# A minibinder against an LprI-like domain

The starting design is an 88-residue minibinder that lays a helix, a strand and the loop between them against its target, an LprI-like N-terminal domain-containing protein from Burkholderiaceae. All structures and outcomes here come from computational prediction, and none has been tested experimentally.

Target sequence: MQTHTFATSFDCSQASHADEAAICHDPGLAAMDRRLAQLYVAALQTVSDPESLRQSESDWFATRHQCGQNLDCLRRAYGERIGQFVGSLGSKPLLPGDGK

Starting design: MRRLLKRKRLRFEVDGVPVSVVASLYRLPDGYREMELRGRLRLPESGAERRVTQRIPRVSISMFEELARAFARKFGRQALRELREAAR

The binder's helix follows a target helix: M63 meets S9 and R34, L67 covers A37, Q38 and V41, F71 rests on V41 and Q45, and K74 reaches A42, Q45 and T46. On the adjoining strand, I56 touches the target's Y40 and V41, while Q54 hydrogen-bonds to V41 and Q45. The binder's S60 bonds to the target backbone at T8 and S9, and its R33 and R58 form salt bridges with D11 and E20, respectively.

Each step alters the current lead, the best design so far, and is judged against it.

## The binder helix and its neighbours

Step 1 substitutes Y to F at position 32 and M to R at position 63, and the predicted loss is large. No reliable pose emerges. The strand residue Y32 only grazes the target's Q14, whereas M63 lies against R34, so an arginine there may suffer charge repulsion.

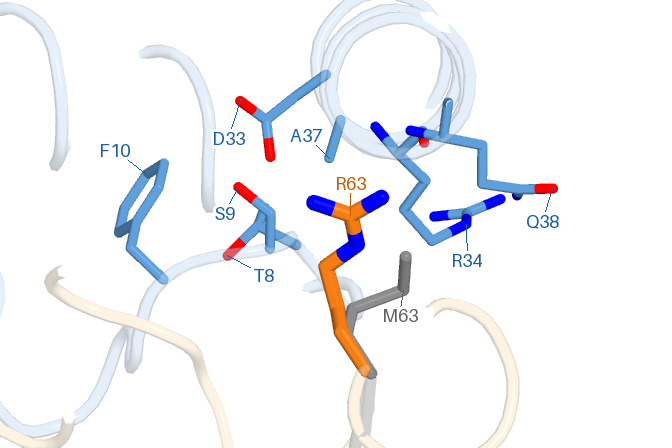
M to R at position 63, overlaid on the earlier pose near target S9 and R34, with the old side chain gray, the new one orange and target residues blue. Only one of the repeated predictions is pictured each time, with dashes for its possible hydrogen bonds; the text follows the consensus of the predictions, so the two can differ.

With R to A at position 58 and K to E at position 74, step 2 is predicted to bind far worse. The first removes the bridge to the target's E20, and the second reverses a charge beside its A42, Q45 and T46. The complex cannot be modelled with confidence, and either substitution could be responsible.

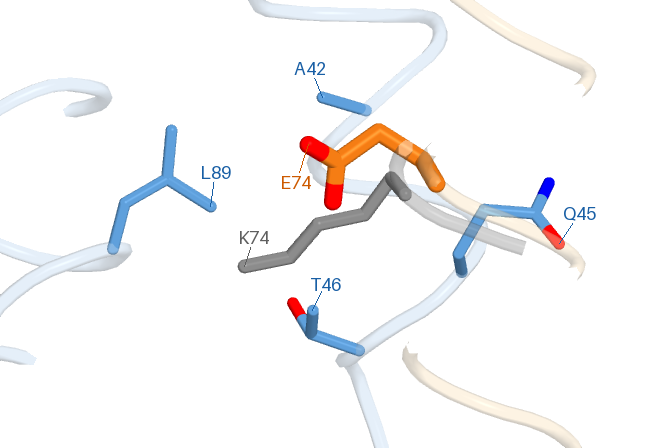
K to E at position 74, overlaid on the earlier pose beside target A42, Q45 and T46.

In step 3, I to E at position 61 improves the modelled interface and gives a new lead. Neither side chain holds a steady target contact from this early helix position. Elsewhere, the binder's E66 gains contact with Q38 and its I56 leaves Y40. Glutamate may suit an exposed site better, but the contacts do not explain the result.

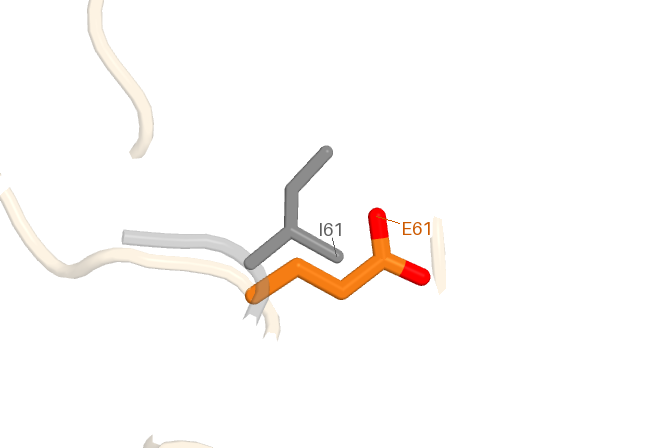
I to E at position 61, with no target residue close enough to draw.

Step 4 pairs I to L at position 56 with M to A at position 63, for a predicted gain, and both are carried forward. L56 keeps the hydrophobic contact with the target's V41, although L67 loses its own. A63 still touches S9 but releases R34, which now forms a salt bridge with the binder's E66. The smaller side chain plausibly makes room for that pairing, though its effect is not isolated.

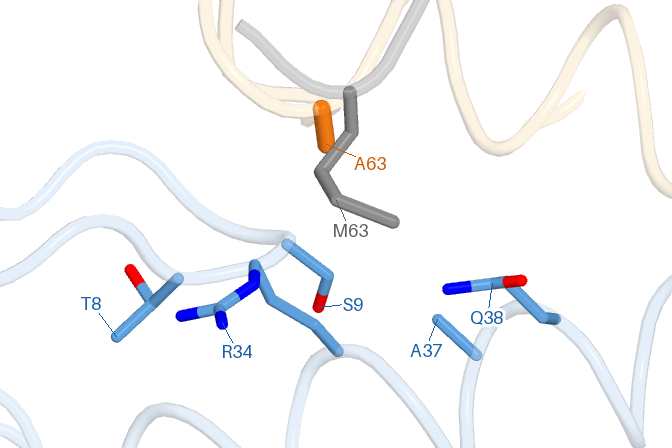
M to A at position 63, near target S9, R34 and Q38.

## The hydrophobic patch and the charged edge

Step 5, R to K at position 58 with F to S at position 71, makes the modelled interface deteriorate sharply, leaving no dependable pose. In the current lead, R58 only brushes the target loop around F10. F71 covers the target's V41 and Q45, a surface that serine is probably too small and polar to shield.

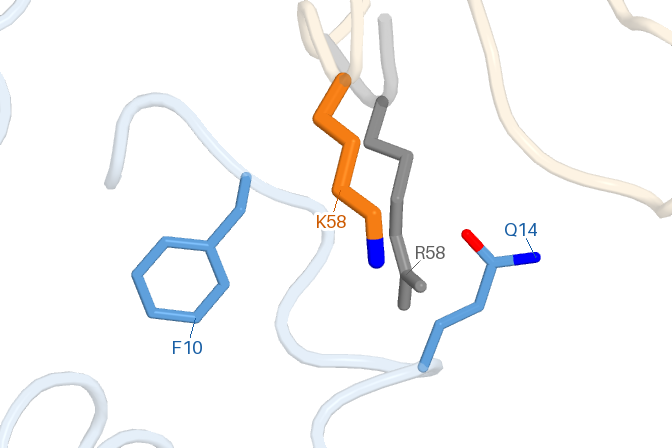
R to K at position 58, overlaid on the earlier pose near target F10 and Q14.

Step 6 makes a single substitution, F to K at position 71, and is predicted to bind much worse. Again the binder finds no convincing placement. Lysine offers length but puts a charge where a broad nonpolar ring meets the target's V41, which suggests that this site needs hydrophobic cover.

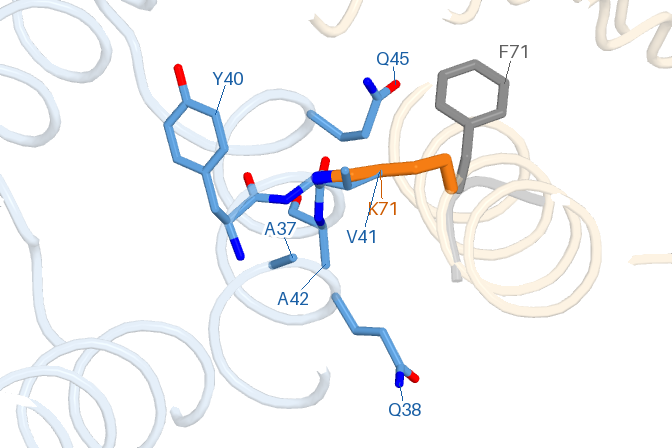
F to K at position 71, overlaid on the earlier pose against target V41 and Q45.

R to K at position 33 and T to V at position 53 bring a predicted gain in step 7, and this variant becomes the lead. K33 preserves the salt bridge to the target's D11, while position 53 has no steady target contact before or after. The binder's Q54 even loses its bond to the V41 backbone. Valine may favor the strand conformation, but the contacts show no clear cause.

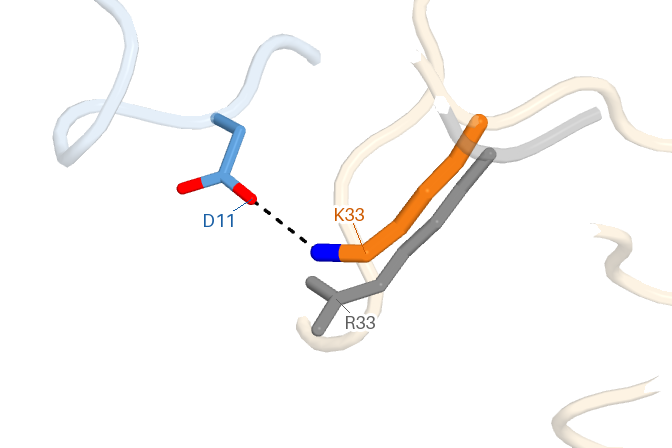
R to K at position 33, beside target D11.

## The connecting loop and the strands

In step 8, R to H at position 58 and L to V at position 67 produce a large predicted loss, with no trustworthy pose. R58 lies lightly against the target's S9 and F10, and L67 against its A37 and Q38. Valine is shorter and less suited to a helix, so it may fill that space poorly, though the histidine could also contribute.

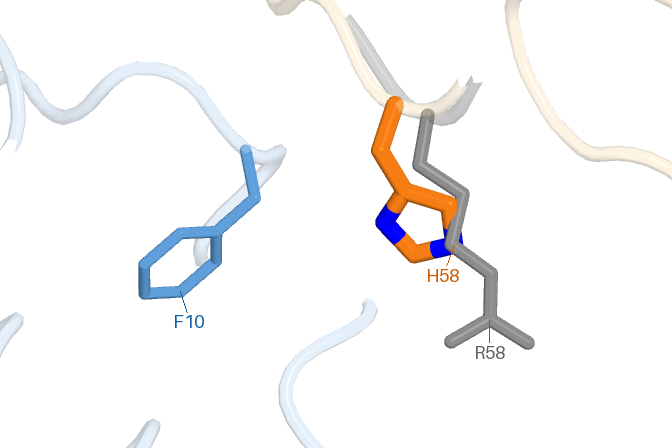
R to H at position 58, overlaid on the earlier pose near target F10.

Step 9 combines S to P at position 60 with A to S at position 63 and is predicted to bind far worse. Its pose is unresolved. Proline has neither a hydroxyl nor a backbone NH, so it probably cannot reproduce the hydrogen bonds from S60 to the target's T8 and S9. The new serine also adds polarity where A63 touches S9.

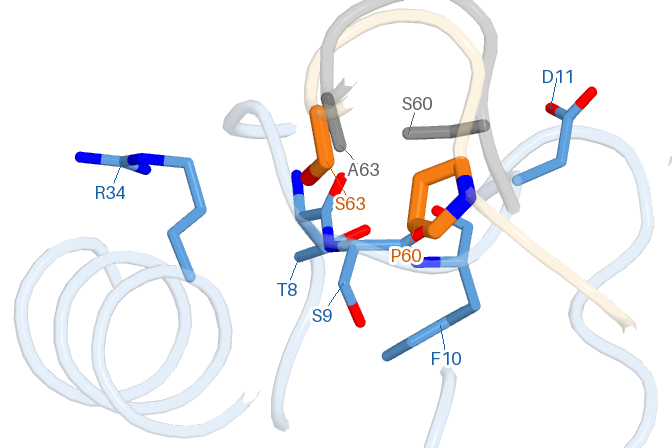
S to P at position 60 and A to S at position 63, overlaid on the earlier pose along target T8 to D11 and R34.

After Y to W at position 32 and R to Y at position 58 in step 10, the modelled interface deteriorates severely. Y32 rests on the target's Q14 in the lead, with R58 close to F10. The new rings may fit this edge badly, but without a credible pose that remains conjecture.

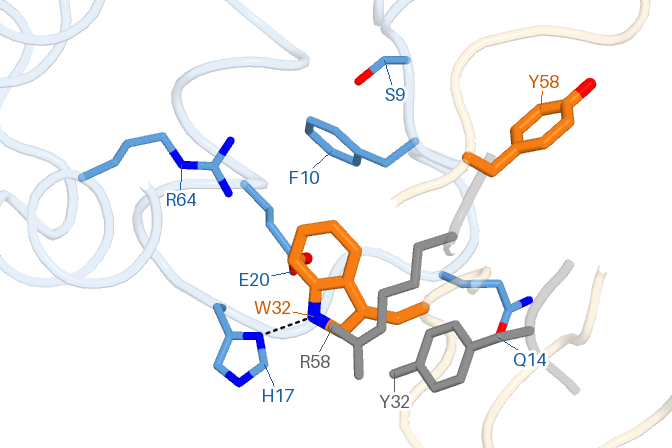
R to Y at position 58 and Y to W at position 32, near target F10, Q14 and E20.

Step 11 introduces L to I at position 37 and L to M at position 56, at a large predicted loss. M56 reaches the target's Y40 as well as V41, while I37 gives up a faint contact with V41. The binder's E66 gains a hydrogen bond to Q38 but stops resting on R34, and the G31 backbone loses its bond to Q14. Even conservative strand substitutions may therefore shift how the binder sits.

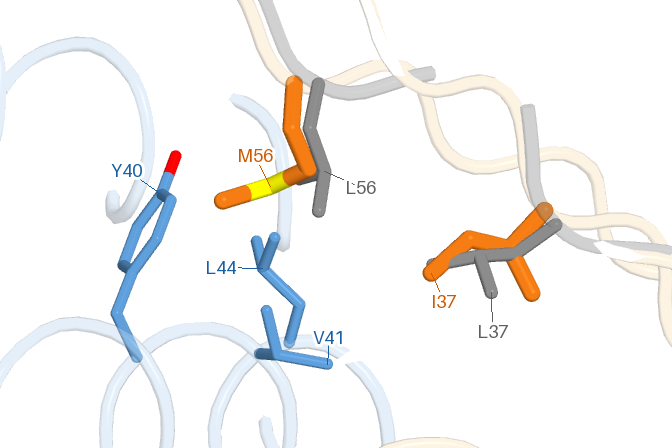
L to M at position 56 and L to I at position 37, by target Y40, V41 and L44.

## The ends of the contact helix and the loop

With K to A at position 74, step 12 is predicted to bind better and takes over as the lead. Alanine keeps the contacts with the target's A42 and Q45 and drops T46, while the binder's F75 now settles against Q45. A small, helix-favoring residue may let the two helices fit together more closely.

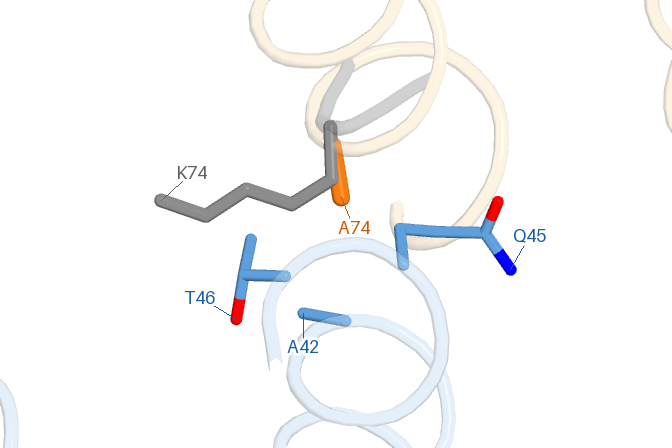
K to A at position 74, facing target A42, Q45 and T46.

In step 13, S to Y at position 62 and A to H at position 63 give a predicted loss. Y62 abandons the serine's light touch on the target's A7 and T8. H63 reaches R34 and hydrogen-bonds to Q38, but the binder's S60 loses bonds to the T8 and S9 backbone, and E66 no longer rests on R34. The added bulk seems to displace more useful interactions than it supplies.

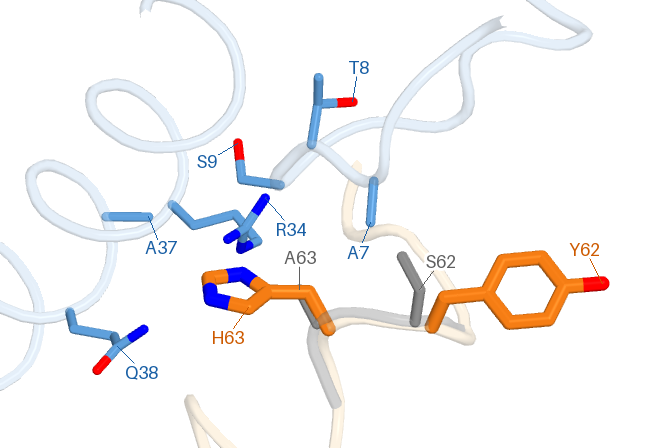
A to H at position 63 and S to Y at position 62, near target T8, S9, R34 and Q38.

Step 14 substitutes R to I at position 58 alone, and the modelled interface deteriorates. In the current lead, R58 again bridges to the target's E20, whereas isoleucine merely grazes S9 and F10. Arginine's reach and charge appear useful, although the bridge comes and goes between models.

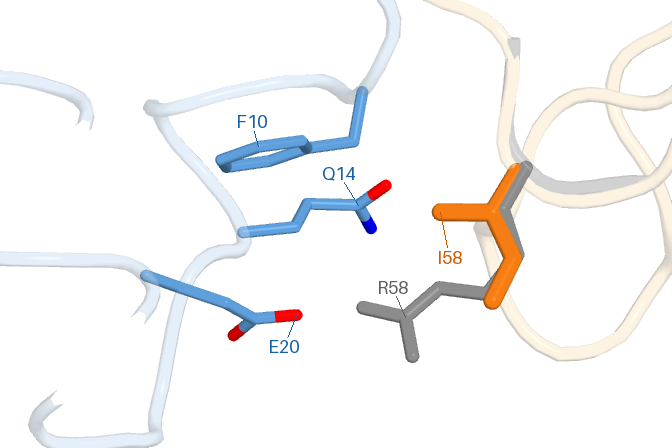
R to I at position 58, near target F10, Q14 and E20.

V to L at position 52 and F to D at position 75 leave step 15 predicted to bind far worse, without a well-defined pose. Both original residues meet the target's Q45, V52 only faintly. Exchanging a ring for a short, charged side chain is the likelier cause, but the pair cannot be separated.

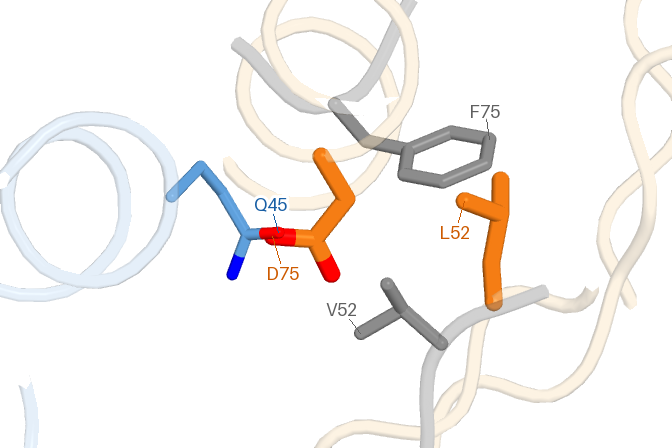
F to D at position 75 and V to L at position 52, overlaid on the earlier pose by target Q45.

Step 16 makes E to A at position 61 and A to W at position 63, and the predicted loss is large. A61 loses a marginal contact with the target's D11. W63 spreads across S9, R34 and Q38, and L56 gains Y40, but the binder's E66 loses its packing on R34 and Y32 leaves Q14. As with histidine, crowding at position 63 is a plausible explanation.

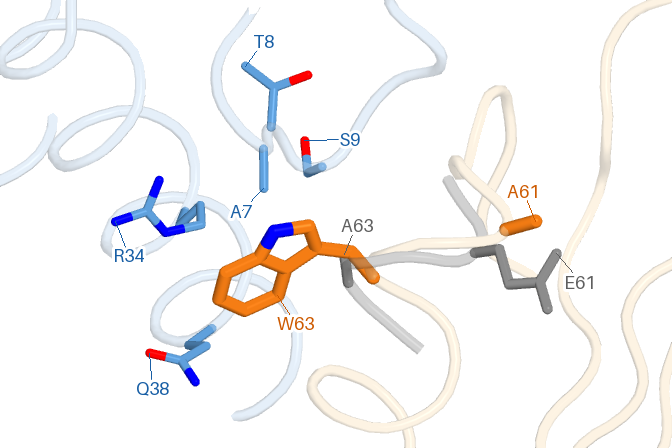
A to W at position 63 and E to A at position 61, with target S9, R34 and Q38 among the residues drawn.

## The interface as a whole

The best design comes from step 12 and carries K33, V53, L56, E61, A63 and A74. It is predicted to bind far better than the start, with a confidently modelled interface.

Final design: MRRLLKRKRLRFEVDGVPVSVVASLYRLPDGYKEMELRGRLRLPESGAERRVVQRLPRVSESAFEELARAFARAFGRQALRELREAAR

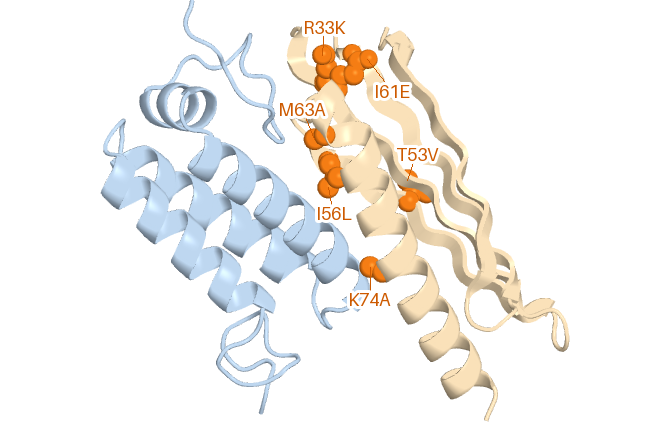
The final complex, with the target pale blue, the binder pale orange and the substituted side chains as orange spheres.

Along the target helix, the predictions favor hydrophobic cover: the binder's L67 on A37 and Q38, L56 on V41, F71 on V41 and Q45, and F75 on Q45, with a small alanine at position 74 facing A42. At the target loop, they favor S60 for backbone hydrogen bonds and alanine at position 63, which leaves room for the binder's E66 beside R34 and Q38. Positive side chains at binder positions 33 and 58 complement the target's D11 and E20, and glutamate is preferred to isoleucine at position 61.

The clearest things to avoid are lysine in place of F71 and isoleucine in place of R58. Bulk at position 63, proline at 60, a shorter residue at 67 and an acid at 75 also accompany predicted losses, though only in paired substitutions.